Scientist: The target is a phosphoesterase from an Acholeplasmataceae bacterium.

Target sequence: MLFVITSDSHGRNDTLKAIASRYPQADLFLDAGDSECREDEILPFLSVRGNRDYLIENRYRIEEMNGCRIFLYHGDRSILSKEFLCSVARNNNCQIIIHGHTHVPFYTCYQGIHILNPGSVTFPRSRQGATYALLTIDEAGVKVEFQKVDS

Starting binder: QRLDDDDGRGARRRTEFSEADFPRMLAAALPSLLRELRENPSPENRRKYRFYLRPFRAFLRRFFQ

Computed backbone of the complex, before any changes:
């Protein structure tokens, strides 16, 4: 399975649309919030409410495909340590937890839980620049690959 | 023909929506974490326990009292 993971686009729907068009083979498109849009304006992305969102109601999502459960939320007003995120994922029977908010791409596997922030597609706060993530899930495991957003 | 909800192969995609439960669901991660740290003692885990205890107490006053 292939999932395309974005966050913190801050009104740049054209960027999200361009990214989605590159992956017609993707099984899911997930956005970790601060899109500043209605969810129907950023299809095919399934999104959550970030701290700058007023048009998306869902504070979190749990998406499950082929027995893999993913916890998705923005992460504003939350502890974002790996221990806390791991605890959130476990309490919800999720193997993967995805958040945004910091605008910094980050990935680790901590105590069997995959913790991912795709960074910001628009306003990076890291030397990696504007980024998103590809999440590959198969029998070999979970693979995360960061992609740069072309300018 | 499929809808977003189910394709007949069991749970393919599921979305859980609960505004009222979100702060409590998130806060429940703190007691779970504190319990794990107490049940697995080490100098590092003792420091982590003390570190997370303060936000846990603050969160309880805000959301559970």
């Amino acid at each position: 399975m292939l999932f395309v993971i974005t966050s913190d686009s801050h009104g740049r729907n054209d960027t999200l649309k361009a990214i989605a068009s590159r992956y017609p083979q993707a099984d899911l498109f997930l956005d970790a919030g601060d899109s500043e849009c209605r969810e129907d304006e950023i299809l095919p992305f399934l999104s959550v409410r970030g701290n700058r969102d007023y048009l998306i109601e869902n504070r979190y999502r749990i998406e499950e495909m082929n027995g893999c459960r993913i916890f998705l939320y923005h992460g504003d007003r939350s502890i974002l340590s790996k221990e806390f995120l791991c605890s959130v994922a476990r309490n919800n029977n999720c193997q993967i937890i995805i958040h945004g908010h910091t605008h910094v791409p980050f990935y680790t596997c901590y105590q069997g839980i995959h913790i991912l922030n795709p960074g910001s597609v628009t306003f990076p706060r890291s030397r990696q620049g504007a980024t998103y993530a590809l999440l590959t899930i198969d029998e070999a495991g979970v693979k995360v690959e960061f992609q740069k957003v072309d300018s | 023909q499929r809808l977003d909800d189910d394709d007949g192969r069991g749970a393919r995609r599921r979305t859980e929506f609960s505004e009222a439960d979100f702060p409590r669901m998130l806060a429940a991660a703190l007691p779970s974490l504190l319990r794990e740290l107490r049940e697995n003692p080490s100098p590092e885990n003792r420091r982590k326990y003390r570190f997370y205890l303060r936000p846990f107490r603050a969160f309880l006053r805000r959301f559970f009292q």

All structures and binding changes here are a computer model's predictions, not measurements.

Trial 1 changes the binder's S to T at position 18 and F to Y at position 63. S18, in a loop, grazes the target's Y60, while F63, in the second helix, has no steady contact. What happens?

Colleague: The pair is predicted to weaken binding greatly, leaving no reliable pose. Such sparse contacts don't explain why.

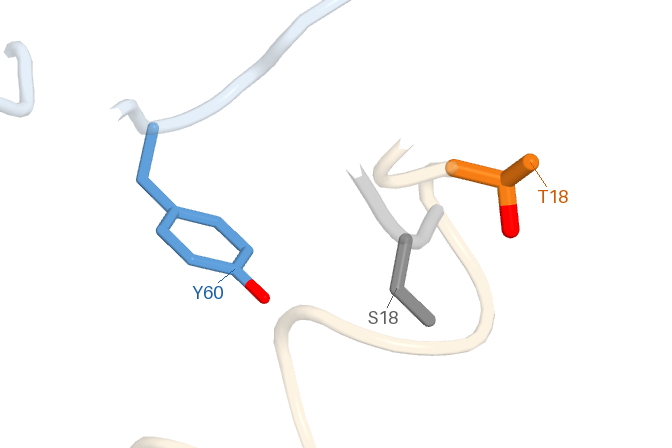
S to T at position 18 near the target's Y60, with the old side chain gray, the new one orange and target residues blue. Each close-up shows one of several predicted models, with close polar atoms joined by dashes; the text counts only contacts that most of the models share.

Scientist: Trial 2 makes only the F to Y mutation at position 63. How does that fare?

Colleague: It too is predicted to weaken binding sharply, with no dependable pose. One added hydroxyl is enough, though the contacts give no reason. T18's own effect remains unknown.

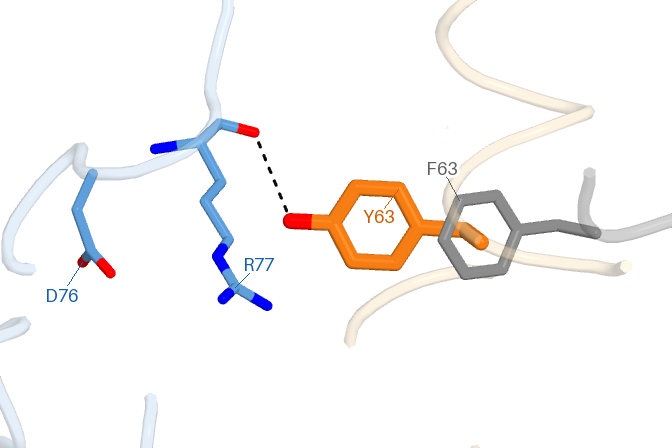
F to Y at position 63, with the target's D76 and R77.

Scientist: Trial 3 puts R to I at position 12, in the binder's strand, and F to M at position 22, in its first helix. R12 rests on the target's M65, and F22 on its R59, Y60 and Y73.

Colleague: Predicted binding hardly changes, so neither is kept. The pose shifts: I12 only brushes the target's E64, and M22 retains Y60 and Y73. Hydrogen bonds from binder R13 to target E64 and binder S32 to target N91 disappear. Position 22 apparently needn't be aromatic.

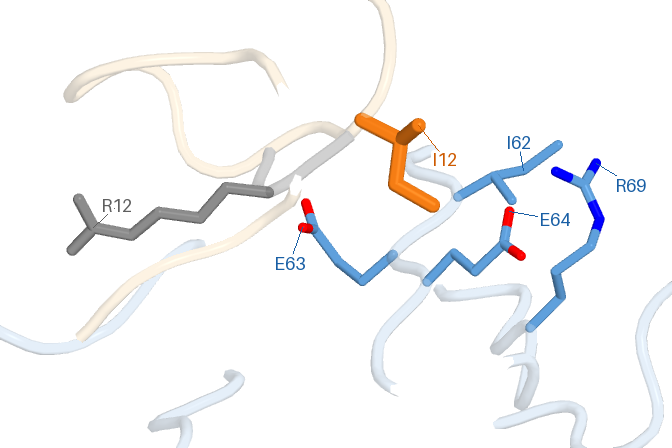
R to I at position 12 by the target's I62, E63, E64 and R69, with the old binder laid onto the new pose.

Scientist: Trial 4 has L to K at position 26 and S to E at position 32, both in the first helix. L26 sits against the target's Y73, F84 and V88, and S32 hydrogen-bonds to its N91.

Colleague: Together they are predicted to weaken binding severely, and no convincing pose emerges. Burying lysine's charge in that hydrophobic patch is probably costly, but E32 could also contribute.

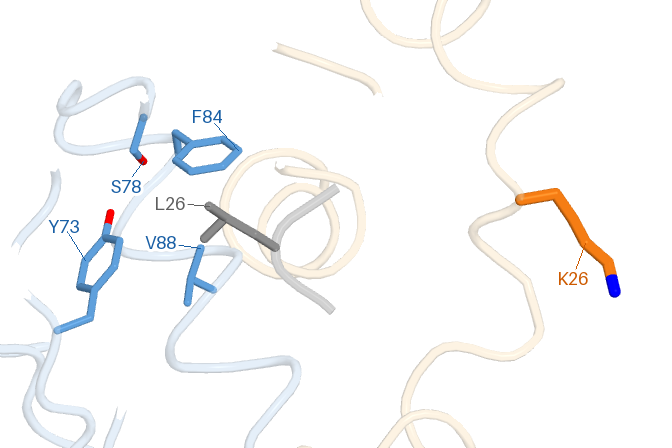
L to K at position 26, overlaid on the earlier pose, with the target's Y73, S78, F84 and V88.

Scientist: Trial 5 changes E to H at position 19 and F to H at position 22. E19, early in the first helix, lies against the target's R59, and F22 against its R59, Y60 and Y73.

Colleague: The model predicts much weaker binding and finds no trustworthy pose. Histidine may be too polar to replace phenylalanine between those tyrosines, although the mutations can't be separated.

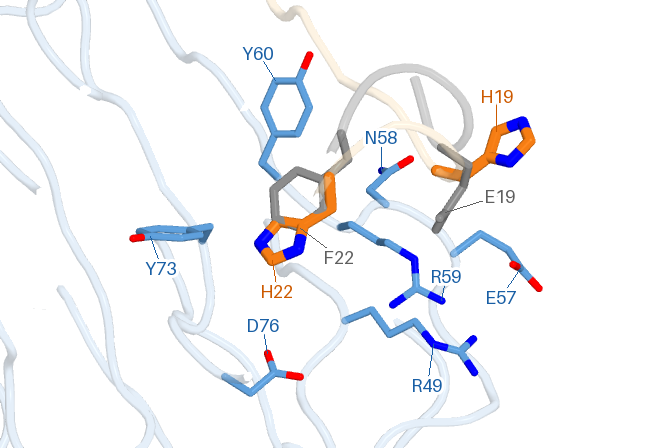
E to H at position 19 and F to H at position 22, near the target's R59, Y60 and Y73.

Scientist: Trial 6 is E to V at position 19 alone, again replacing the residue against the target's R59.

Colleague: That is predicted to leave binding about the same, and it isn't kept. V19 touches the target's E57 instead. Along the strand, binder R12 gains backbone bonds to target N66 while binder R13 loses its bond to target E64, so the changes may cancel.

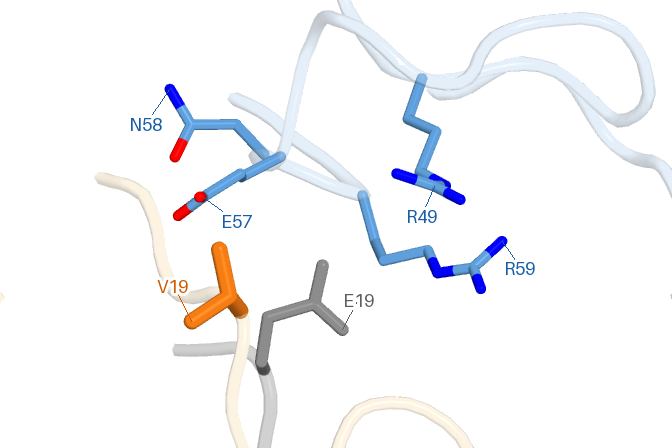
E to V at position 19, with the target's R49, E57, N58 and R59.

Scientist: Trial 7 combines S to H at position 18 with A to P at position 29. S18 skims the target's Y60. A29, in the first helix, nestles against the target's F84, S87 and V88, and its backbone hydrogen-bonds to S87.

Colleague: The combination is predicted to weaken binding heavily, with no reliable pose. Proline lacks a backbone NH and distorts helices, making it the likelier cause, but H18 isn't cleared.

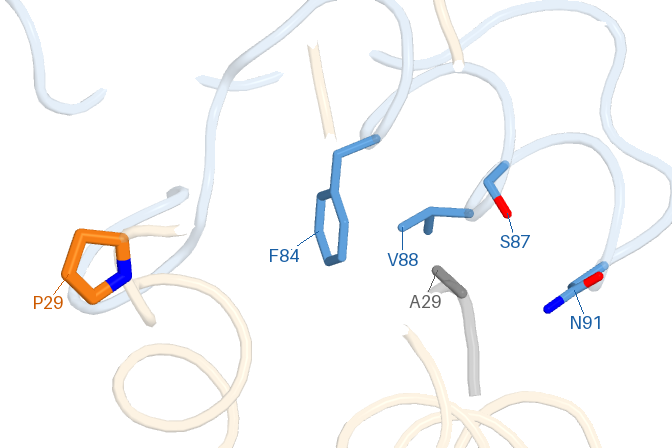
A to P at position 29, overlaid on the earlier pose, with the target's F84, S87, V88 and N91.

Scientist: Trial 8 is L to E at position 33, a helical turn further on, where leucine leans on the target's E83 and F84.

Colleague: A large predicted loss of binding follows, and the pose becomes uncertain. Glutamate likely both spoils the hydrophobic contact with the target's F84 and repels its E83.

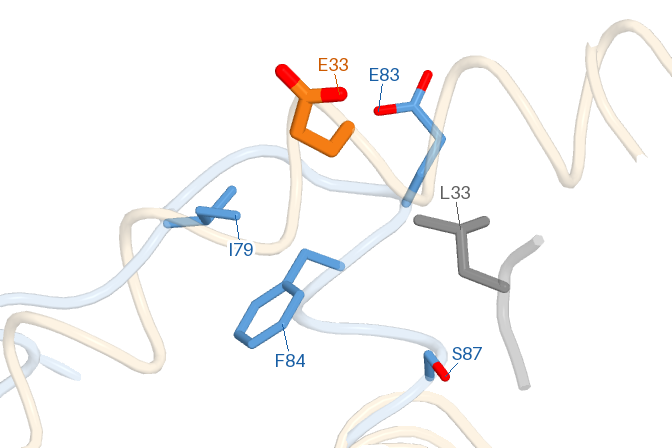
L to E at position 33, overlaid on the earlier pose, with the target's I79, E83, F84 and S87.

Scientist: Trial 9 makes L to E at position 30, where the leucine also touches the target's F84.

Colleague: This is predicted to weaken binding greatly as well, without a credible pose. The surface around that phenylalanine seems to need nonpolar cover, which a carboxylate can't supply.

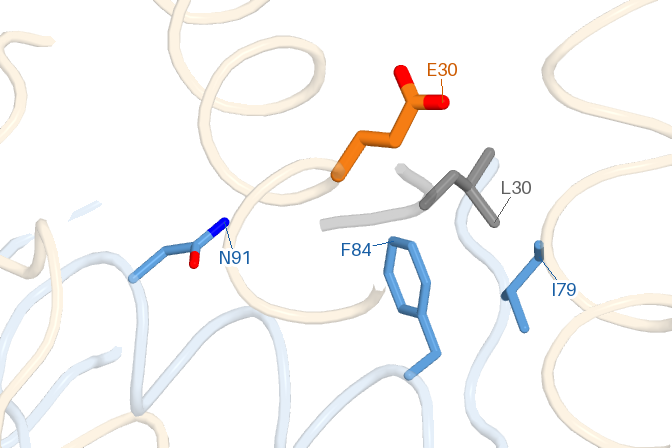
L to E at position 30, overlaid on the earlier pose, with the target's I79, F84 and N91.

Scientist: Trial 10 pairs R to S at position 14 with L to Y at position 30. R14, in the strand, sits near the target's similarly charged R69, and L30 contacts its F84.

Colleague: These are predicted to strengthen binding greatly, and both enter the running best. S14 hydrogen-bonds to the target's R61 and E63, and Y30 spans its I79 and F84. Binder F17 gains a backbone bond to target R59, though binder E36 loses its salt bridge to target R90. Less repulsion and broader packing could both help.

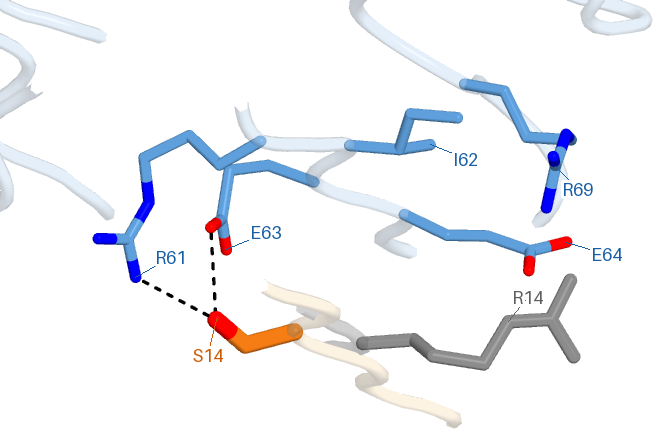
R to S at position 14, with the target's R61, I62, E63, E64 and R69.

Scientist: Trial 11 changes R to Y at position 13 and E to Y at position 19. R13 pairs its backbone with the target's E64, and E19 now forms salt bridges with the target's R59 and R77.

Colleague: Binding is predicted to be far weaker than for the running best, with no dependable pose. Losing those salt bridges is a plausible cause, but valine was tolerated at position 19 earlier, so bulk or Y13 may matter.

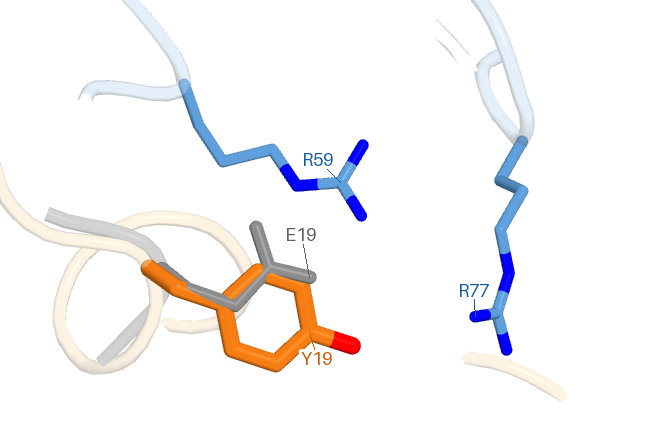
E to Y at position 19, with the target's R59 and R77.

Scientist: Trial 12 is D to E at position 21, in the first helix, where aspartate rests against the target's Y60.

Colleague: Predicted binding is essentially unchanged, so D21 stays. The longer glutamate keeps the charge and makes only glancing contact with that tyrosine.

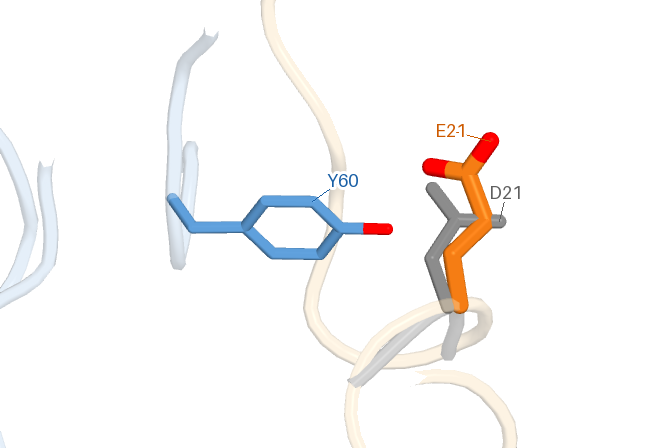
D to E at position 21, beside the target's Y60.

Scientist: Trial 13 is P to L at position 23, a first-helix residue with no steady target contact.

Colleague: It is predicted to strengthen binding and joins the running best. L23 only grazes the target's R77, but binder M25 gains contact with target V88, and binder E36 regains its salt bridge to target R90. Removing proline may let the helix settle better.

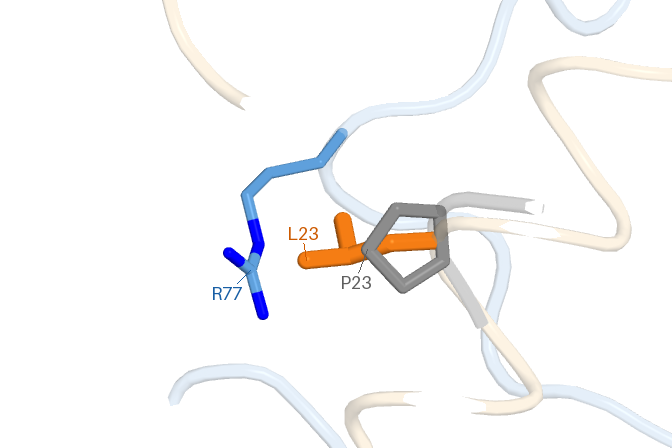
P to L at position 23, near the target's R77.

Scientist: Trial 14 repeats D to E at position 21, now with L23 present and D21 just brushing the target's Y60.

Colleague: This time it is predicted to weaken binding greatly. E21 brushes the same tyrosine, so the contacts don't explain it. A neutral result in one background needn't transfer to another.

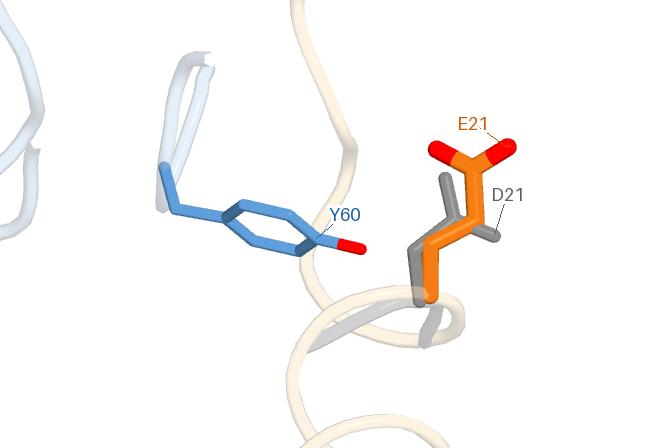
D to E at position 21 in the L23 design, beside the target's Y60.

Scientist: Trial 15 is E to D at position 19, shortening the side chain that bridges the target's R59 and R77.

Colleague: The prediction is much weaker binding, with no reliable pose. Aspartate may fall short of the arginines. Yet uncharged valine was tolerated before those bridges appeared, so their importance may depend on the background.

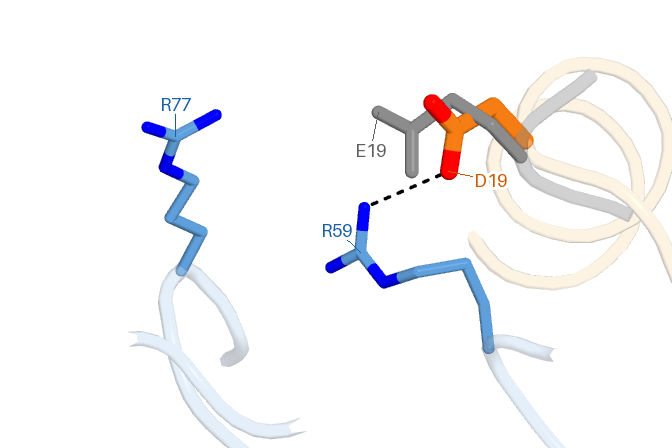
E to D at position 19, with the target's R59 and R77.

Scientist: Trial 16 has R to E at position 13 and A to I at position 28. R13 makes a backbone bond and a salt bridge with the target's E64, though it lies near the target's R69. A28's backbone, in the first helix, bonds to the target's N91.

Colleague: They are predicted to weaken binding sharply, and no convincing pose remains. E13 could repel the target's E64, or the branched I28 could crowd the helix contact.

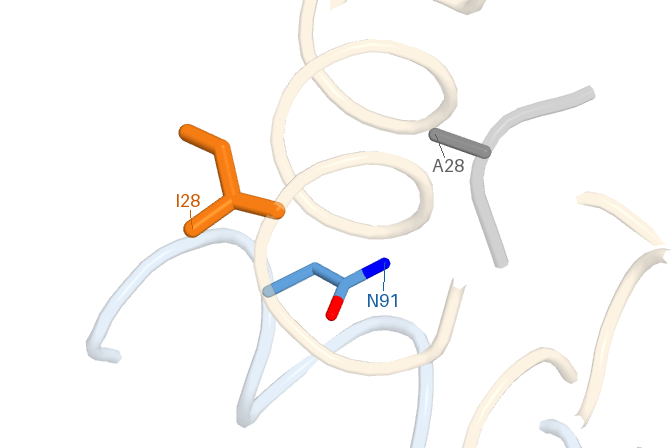
A to I at position 28, overlaid on the earlier pose, with the target's N91.

Scientist: Trial 17 is Y to M at position 30, where the ring covers the target's I79 and F84.

Colleague: Binding is predicted to weaken greatly. M30 keeps the target's F84 but loses I79. That suggests being hydrophobic isn't enough here, and the ring's breadth matters.

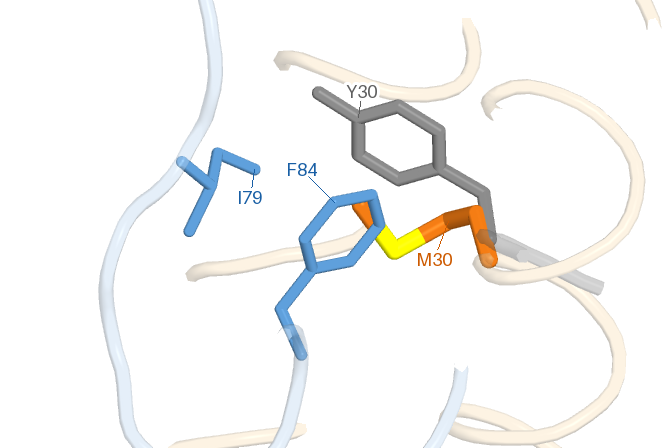
Y to M at position 30, with the target's I79 and F84.

Scientist: Trial 18 makes E to T at position 16 and F to L at position 22. E16, in the strand, touches the target's N58 and salt-bridges its R61, but sits near its acidic E39. F22 contacts the target's R59, Y60 and Y73.

Colleague: The pair is predicted to strengthen binding, and both go into the running best. T16 hydrogen-bonds to the target's N58 and still touches R61, trading the salt bridge for relief from E39. L22 keeps the old contacts and adds the target's R77, which binder L26 now also reaches. Either mutation could be responsible.

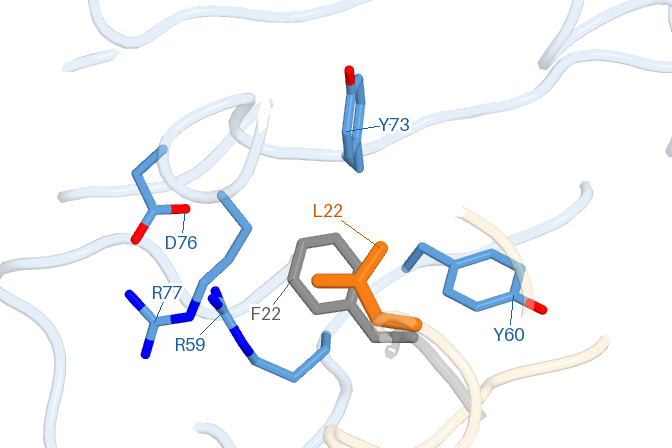
F to L at position 22, with the target's R59, Y60, Y73, D76 and R77.

Scientist: Trial 19 changes L to F at position 26 and Y to W at position 52. L26 touches the target's R77, S78 and F84. Y52, in the second helix, contacts the target's I79 and hydrogen-bonds to its S81 and E83.

Colleague: These are predicted to weaken binding substantially. F26 swaps the target's R77 for Y73, W52 retains only I79, and binder T16 loses its bond to target N58. Losing tyrosine's hydroxyl probably hurts, though the extra bulk at position 26 may too.

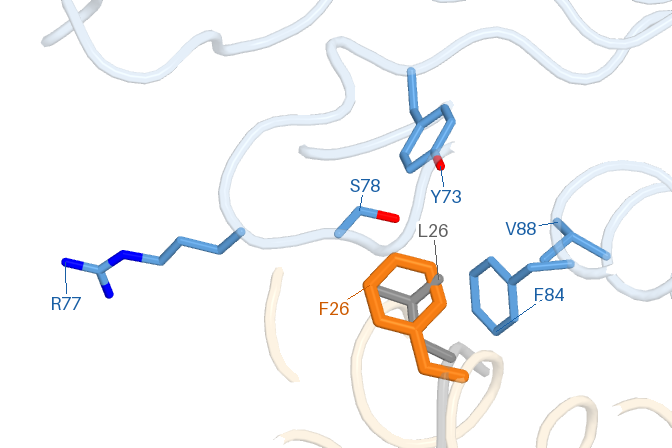
L to F at position 26, with the target's Y73, R77, S78, F84 and V88.

Scientist: Which design is best overall?

Colleague: The one from trial 18, carrying S14, T16, L22, L23 and Y30. It has a confidently modelled interface and is predicted to bind far more strongly than the start.

Final binder: QRLDDDDGRGARRSTTFSEADLLRMLAAAYPSLLRELRENPSPENRRKYRFYLRPFRAFLRRFFQ

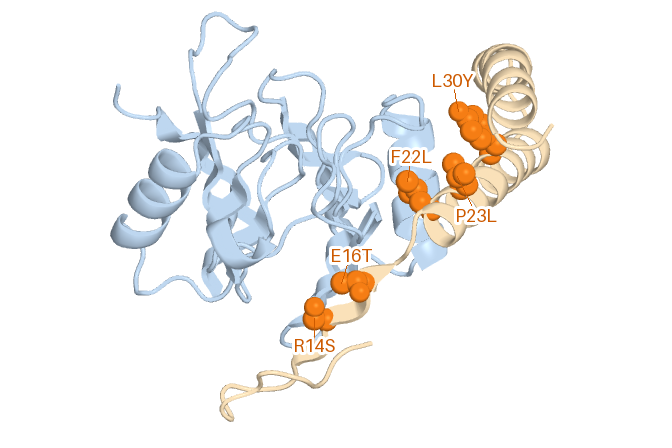
The final complex, with the target pale blue, the binder pale orange and side chains that differ from the start as orange spheres.

Scientist: What does this target want from a binder?

Colleague: The predictions favor a binder strand, positions 13 to 17, pairing with the target's backbone from R59 to E64, with small polar side chains at 14 and 16, though neither was tested alone.

In the first helix, they favor nonpolar L22 and M25 against the target's Y60, and L26, small A29 and L33 around its F84, with an aromatic at 30 also reaching its I79. Around that core, binder E19 meets target R59 and R77, binder E36 meets target R90, and binder Y52 hydrogen-bonds to target S81 and E83.

They disfavor charges near the target's F84, proline within the first helix, and even conservative swaps at binder positions 19, 21 and 63.